# Mutations in a minibinder against an actinomycete DNA topoisomerase

The target is an ATP-hydrolyzing DNA topoisomerase from Actinomycetota, possibly a single domain of it: MTDDVRRAKDRLLHNLRLQEHVFAGVAAALPRWLEVCGAVAESEDRADAVARVGALLDLDAEQATAVLDLQVRRFSRGERADIDEQLAELRQQIDAVDLGV

The starting design is a 78-residue helical minibinder: SDEQLDAVLDVAQQFLYANREALNLPEMAELVRELLVEAAEIVRRYPNAGLDELRRIARRALGRVARRVRRRVRRRRA

Modelled complex:
Amino acid sequence: MTDDVRRAKDRLLHNLRLQEHVFAGVAAALPRWLEVCGAVAESEDRADAVARVGALLDLDAEQATAVLDLQVRRFSRGERADIDEQLAELRQQIDAVDLGV
Amino acid sequence: SDEQLDAVLDVAQQFLYANREALNLPEMAELVRELLVEAAEIVRRYPNAGLDELRRIARRALGRVARRVRRRVRRRRA
Repeated sequence: MTDDVRRAKDRLLHNLRLQEHVFAGVAAALPRWLEVCGAVAESEDRADAVARVGALLDLDAEQATAVLDLQVRRFSRGERADIDEQLAELRQQIDAVDLGV
Repeated sequence: SDEQLDAVLDVAQQFLYANREALNLPEMAELVRELLVEAAEIVRRYPNAGLDELRRIARRALGRVARRVRRRVRRRRA
């Protein structure tokens, strides 16, 4: 494996893990949507909402920001299953990258 | 640059996603290896290309790679 290919592999893996991280945060938030709404309703502004959601769900700011960008329709049982499936697919892609090189 | 490589790898990821149901894990790993070789070559060959141009080049080149791997897998399964 050349240095260029190793760099490309490492970069793809990095990008997939970032995507997995954000999706994991969203997956954690969906079943606790009423708690998330309560935290947001009590906040002073968006920055405060990010901090409150992060504290509630033990998420970092990037994950909490993604949670705040969710549309209400995303909390149905069907949408929850879609997020779980996307997370599983990201994990499979990560496994394939690790195995492939 | 990292931005150039990311632009090409975004396209590569799209082809991985597109083949997620058709290929098993070893076959996906085969696709990954070939996509990464081509992605590195694209960035090396076009060091001054803008990101949109790189995405267009990547769609064509990585698409050819994905089709080649799919054909090889089909023949192997036959």

The site comprises helical target residues from Asp4 to Gln19 and from Glu85 to Leu99, followed by a loop bearing Gly100 and Val101. Its nonpolar side chains lie among charged ones, and the binder meets them with its first two helices.

All structures and outcomes here are computational predictions, with no binding measured. Every mutation is in the binder, and each mutant is compared with the working design, the best so far.

## Leu9 to Met and Ala40 to Glu

Leu9, in the first helix, packs against target Ala8, Arg11 and Leu12; Ala40, in the second, rests on target Asp4 and Val5. Changing them to Met and Glu is predicted to weaken binding greatly. No reliable pose emerges. Glutamate might be repelled by Asp4, but either mutation could be responsible.

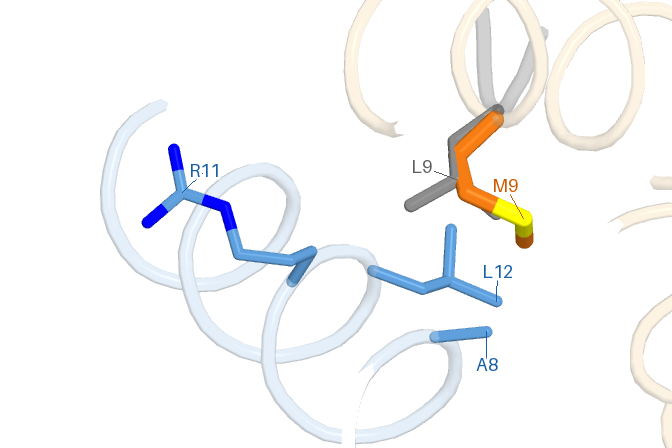
Leu9 to Met near target Ala8, Arg11 and Leu12, with the old side chain gray, the new one orange and target residues blue. Dashes in these pictures mark polar contacts in a single prediction; the description keeps to bonds found in a majority of the models.

## Asp6 to Ile and Ala40 to Gly

Asp6 forms a salt bridge with target Arg11 and a hydrogen bond with target Asn15. Replacing it with Ile, while Ala40 beside target Val5 becomes Gly, is expected to reduce affinity sharply. The mutant cannot be placed with confidence. Isoleucine can make neither polar bond, and glycine gives up a methyl group and helical stability, so both may contribute.

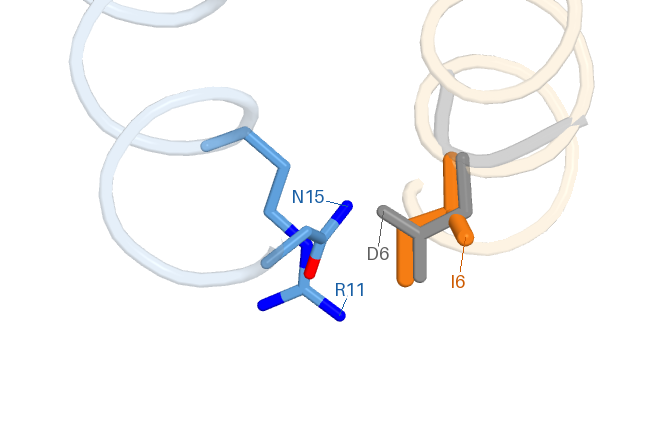
Asp6 to Ile, laid onto the earlier pose, with target Arg11 and Asn15.

## Leu36 to Asp

Leu36, in the second helix, lies against target Ala8, Lys9 and Leu12. Aspartate here is predicted to be very harmful. The binding pose becomes uncertain, probably because a short, charged side chain is costly to bury against this largely nonpolar patch.

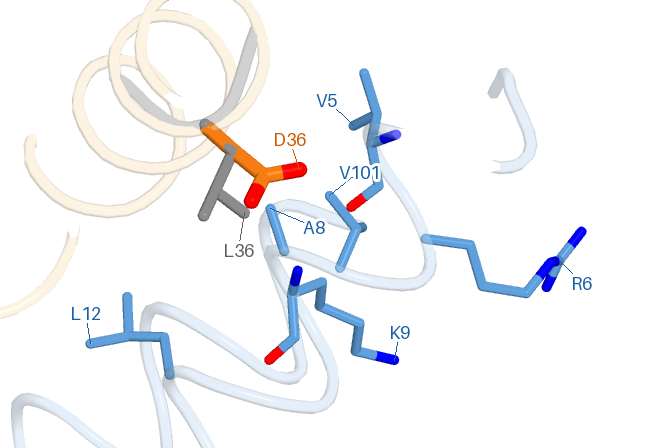
Leu36 to Asp, laid onto the earlier pose, with target residues including Ala8, Lys9 and Leu12.

## Leu9 to Val and Leu25 to Phe

Leu9 sits by target Leu12, while Leu25, early in the second helix, contacts target Asp95, Ala96 and Leu99. With Val and Phe in their places, predicted binding is far weaker. No dependable complex results. Both remain hydrophobic, which suggests that shape matters at one position or both.

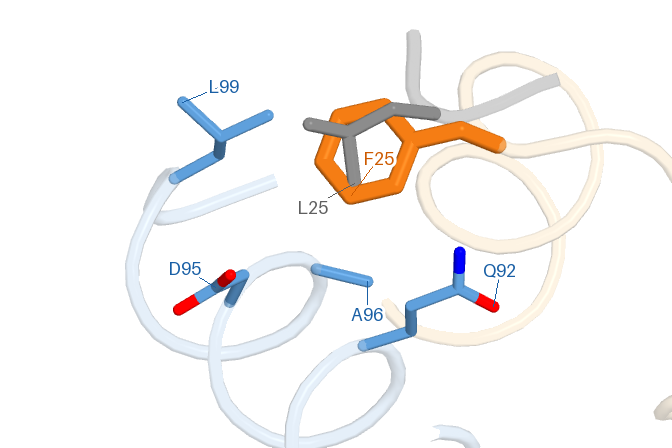
Leu25 to Phe with target Gln92, Asp95, Ala96 and Leu99.

## Leu16 to Asn and Arg20 to Tyr

In the first helix, Leu16 grazes target Leu12 and Gln93, and Arg20 pairs with target Glu89. Substituting Asn and Tyr is predicted to be harmless, though no better, and the working design stays. Asn16 hydrogen-bonds to Gln93, while Tyr20 packs on Glu89 without a salt bridge. The gain may offset the loss.

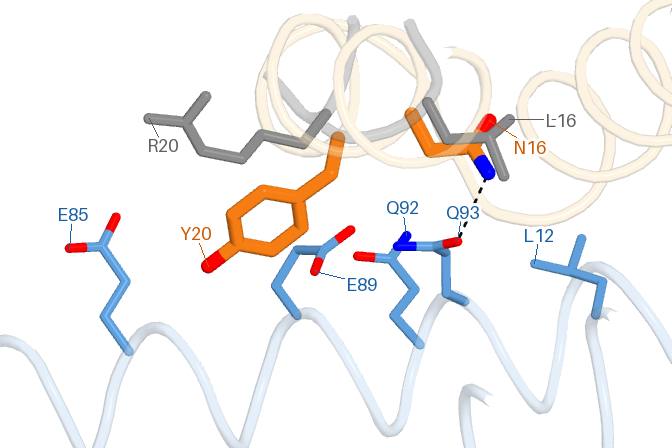
Leu16 to Asn and Arg20 to Tyr with target residues including Glu89 and Gln93.

## Tyr17 to Arg

Tyr17, in the first helix, only brushes target Glu89 and Gln93. Arginine is predicted to strengthen binding, and this mutant becomes the working design. Arg17 forms a salt bridge with Glu89. That pairing may help, but so may removing a bulky ring that made little contact.

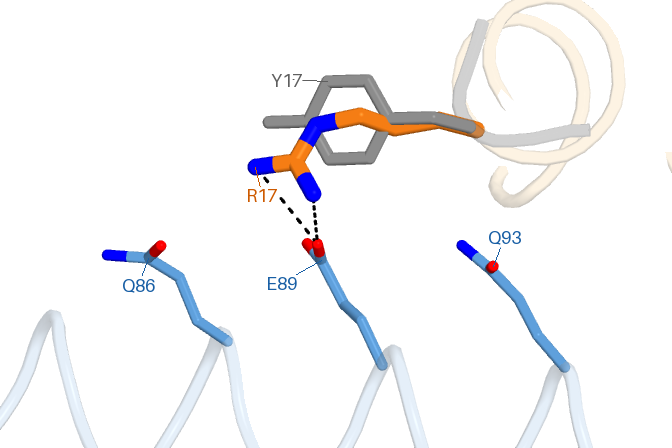
Tyr17 to Arg with target Gln86, Glu89 and Gln93.

## Leu9 to Met

Leu9 now packs against target Arg11 and Leu12. Methionine alone is expected to reduce affinity. It keeps Leu12 but loses Arg11, and although binder Asp2 gains a salt bridge to Arg11, binder Leu36 and Val37 lose contact with target Leu12 and Val5, respectively. Leucine's particular shape seems to help seat both helices.

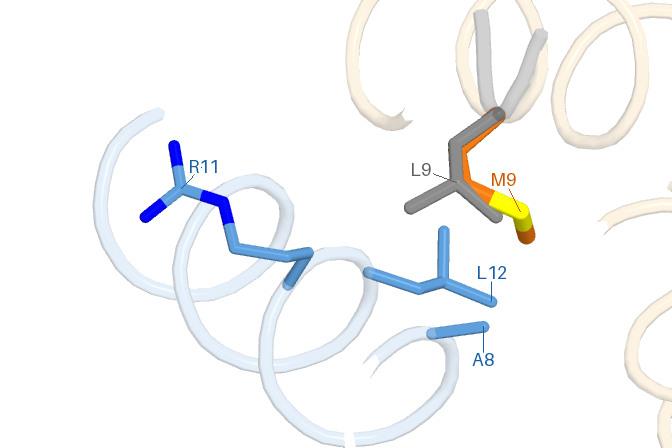
Leu9 to Met with target Ala8, Arg11 and Leu12.

## Leu16 to Ile and Arg17 to Leu

Leu16 lightly touches target Leu12, and Arg17 holds its salt bridge to target Glu89. Exchanging them for Ile and Leu is predicted to weaken binding. Ile16 packs on target Gln93, Leu17 on Glu89, and binder Met28 on target Ala96, so added contact does not ensure improvement. The cost could come from the lost charge pair or from β-branched isoleucine in a helix.

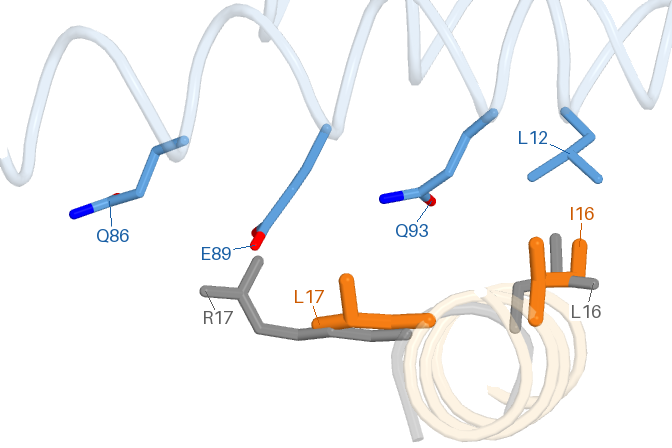
Leu16 to Ile and Arg17 to Leu with target Leu12, Gln86, Glu89 and Gln93.

## Ala29 to Leu and Leu36 to Arg

Along the second helix, Ala29 meets target Leu99, and Leu36 covers target Ala8, Lys9 and Leu12. Introducing Leu and Arg is expected to reduce affinity severely. No credible pose is found. Arg36 would again put charge on the nonpolar patch, now beside a like-charged lysine, and Leu29 may add crowding.

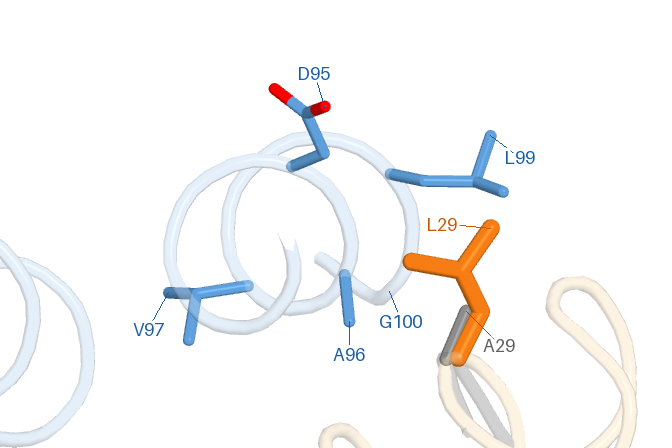
Ala29 to Leu, laid onto the earlier pose, with target residues including Ala96 and Leu99.

## Pro26 to Val and Arg33 to His

Pro26 and Arg33, both in the second helix, make only glancing contact, the former with target Leu99 and the latter with target Gly100 and Val101. Their replacement by Val and His is predicted to be harmful. Val26 still skims Leu99, and His33 skims Val101. These small differences do not explain the decline.

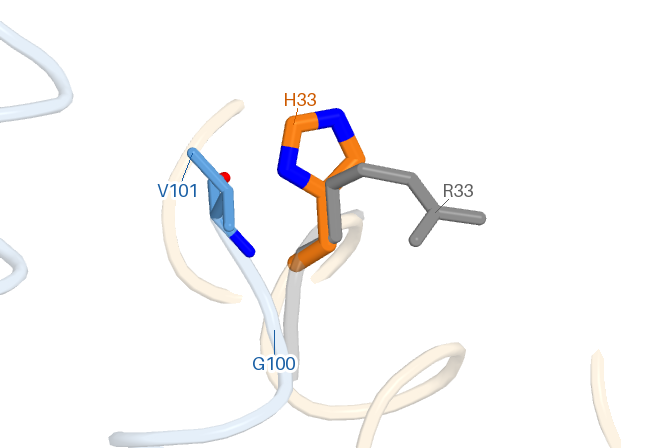
Arg33 to His with target Gly100 and Val101.

## Gln13 to Tyr

Gln13, in the first helix, packs on target Leu16 and hydrogen-bonds to target Gln19 and Gln93. Tyrosine is predicted to weaken binding. It retains the packing but neither hydrogen bond, and binder Leu36 loses target Leu12. A flexible amide probably suits these glutamines better than a rigid ring.

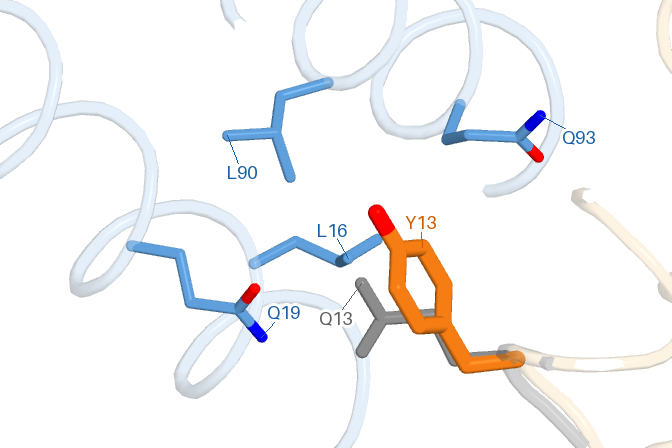
Gln13 to Tyr with target Leu16, Gln19, Leu90 and Gln93.

## Glu21 to Arg and Arg33 to Ser

Glu21, in the first helix, has no lasting target contact, and Arg33 just reaches target Gly100 and Val101. Changing them to Arg and Ser is expected to enhance affinity, and both mutations enter the working design. Arg21 forms a salt bridge with target Glu85. Ser33 packs on Val101 and hydrogen-bonds to its backbone, and binder Leu36 also gains contact with Val101. Better charge matching and a closer fit to the loop are both plausible, and their shares cannot be separated.

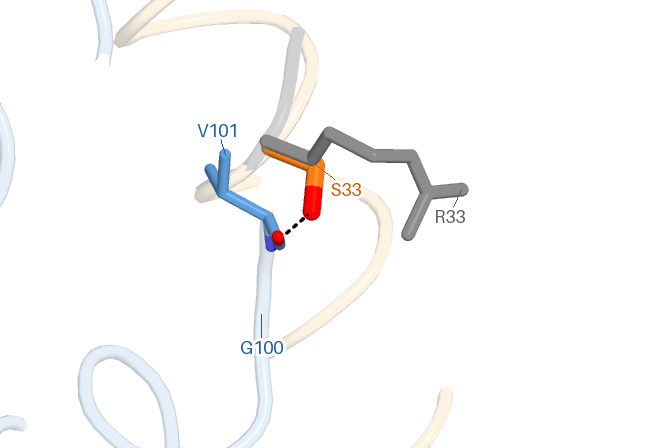
Arg33 to Ser with target Gly100 and Val101.

## Arg44 to Lys

Arg44, late in the second helix, lies barely within reach of target Asp4. Lysine is predicted to leave binding about the same and is not adopted. It keeps both the positive charge and the marginal contact, which probably explains the indifference.

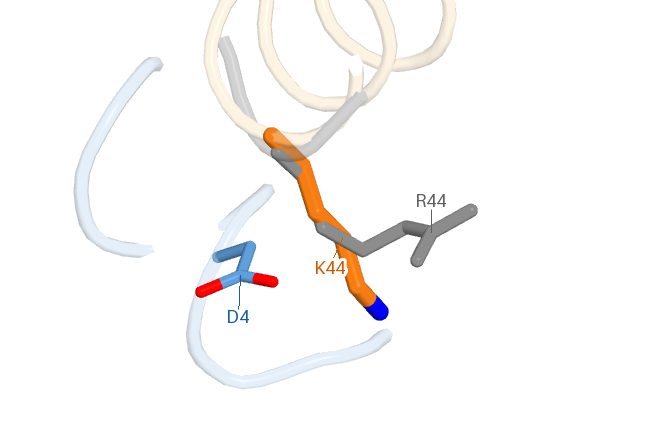
Arg44 to Lys with target Asp4.

## Arg44 to Lys and Arg64 to Glu

The same mutation beside target Asp4 is paired with Glu in place of Arg64, a third-helix residue with no persistent target contact. The pair is predicted to be harmless but is not kept. Lys44 still grazes Asp4, and Glu64 stays off the interface, where a charge reversal appears to matter little.

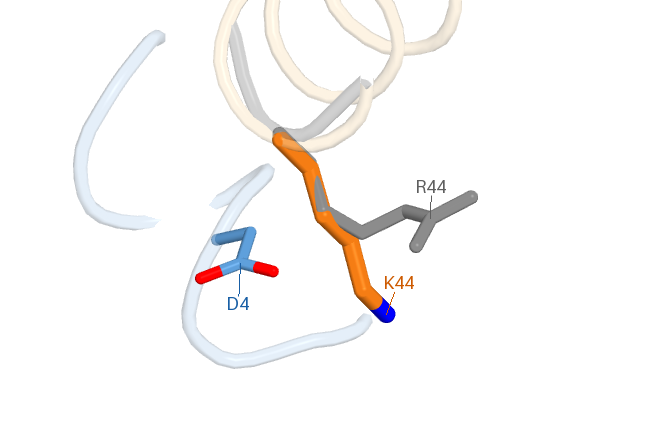
Arg44 to Lys, from the double mutant, with target Asp4.

## Val32 to Ala

Val32, in the second helix, contacts target Ala96 and Val97. Trimming it to alanine leaves expected affinity essentially unchanged, and the working design stands. Ala32 keeps Val97 but loses Ala96, and binder Leu16 loses target Gln93. Alanine's strong helical preference may compensate for the reduced packing.

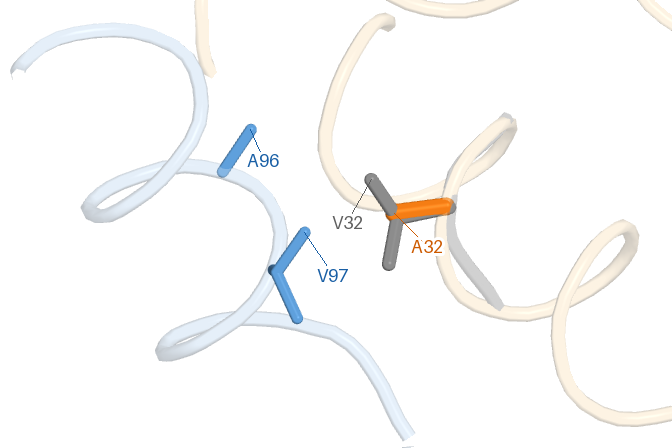
Val32 to Ala with target Ala96 and Val97.

## Leu9 to Arg

Leu9 lies against target Arg11 and Leu12. Arginine in its place is predicted to weaken binding drastically. The mutant has no well-defined pose, probably because a long, positive side chain fits poorly between a leucine and another arginine.

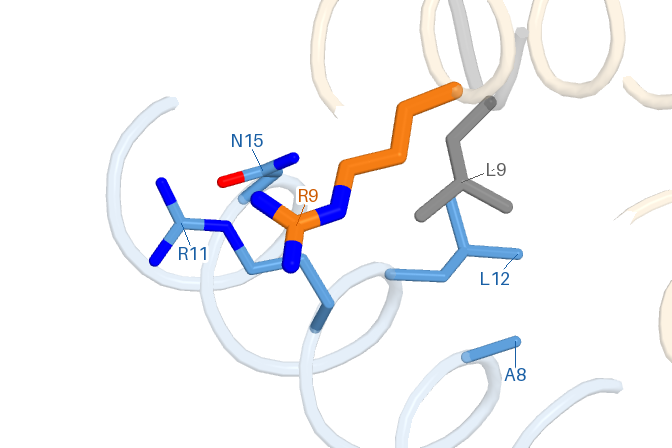
Leu9 to Arg, laid onto the earlier pose, with target Ala8, Arg11, Leu12 and Asn15.

## Leu9 to Met and Ala40 to Leu

Leu9, on target Arg11 and Leu12, becomes Met, while Ala40, on target Asp4 and Val5, becomes Leu. The combination is predicted to be highly harmful. Met9 trades Arg11 for target Ala8, which Leu40 also reaches, but binder Leu5 loses target Arg7 and Arg11, and binder Val37 loses Val5. Met9 alone cost less in an earlier working design, suggesting that bulk at position 40 pries neighboring contacts apart.

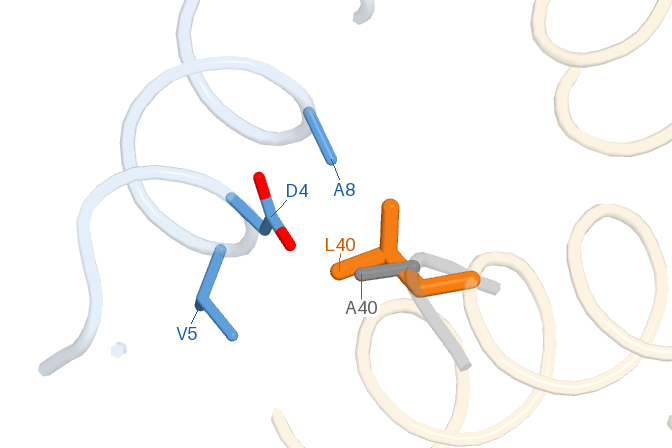
Ala40 to Leu with target Asp4, Val5 and Ala8.

## Arg17 to Val

Arg17 packs against target Glu89 and forms a salt bridge with it. Valine is predicted to make little difference to binding, so Arg17 is retained. Val17 only brushes target Gln93, which binder Leu16 no longer packs against. The salt bridge thus appears dispensable here, perhaps because binder Arg20 and Arg21 already serve this acidic patch.

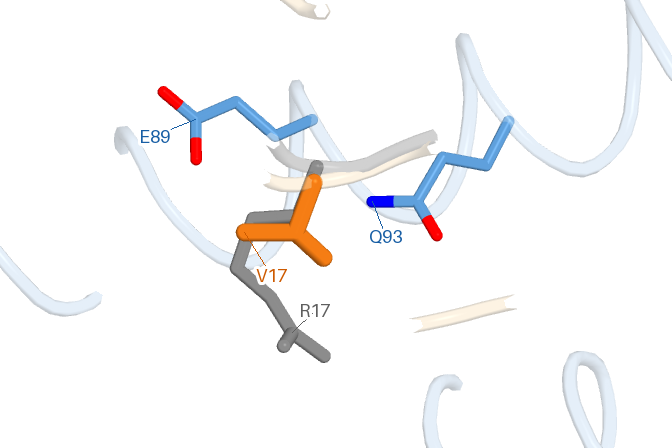
Arg17 to Val with target Glu89 and Gln93.

## What the target favors

The best design carries Tyr17 to Arg, Glu21 to Arg and Arg33 to Ser, and is predicted to bind far more strongly than the starting design, through a confidently modelled interface: SDEQLDAVLDVAQQFLRANRRALNLPEMAELVSELLVEAAEIVRRYPNAGLDELRRIARRALGRVARRVRRRVRRRRA

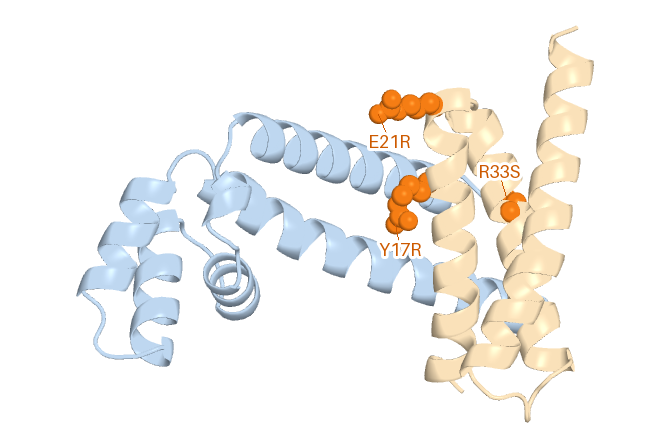
The final complex, with the target pale blue, the binder pale orange and side chains that differ from the start as orange spheres.

The predictions favor a closely fitted nonpolar center, with binder Leu9 and Leu36 against target Leu12 and its neighbors. Charge at either position is strongly disfavored, and even methionine falls short at 9. Binder Ala40 against target Val5, and Leu25 and Ala29 against target Leu99, are best kept, although they were changed only alongside other residues.

Around this center, the models favor matched polar groups: binder Asp2 and Asp6 toward target Arg7 and Arg11, Gln13 rather than tyrosine toward target Gln19, and arginines at 17, 20 and 21 toward target Glu85 and Glu89, though not every salt bridge is needed. A small hydrogen-bonding serine at 33, favored together with Arg21, suits the backbone of target Val101. Binder positions 32, 44 and 64 tolerate the changes tried, whereas extra bulk that gains one contact while displacing others is best avoided.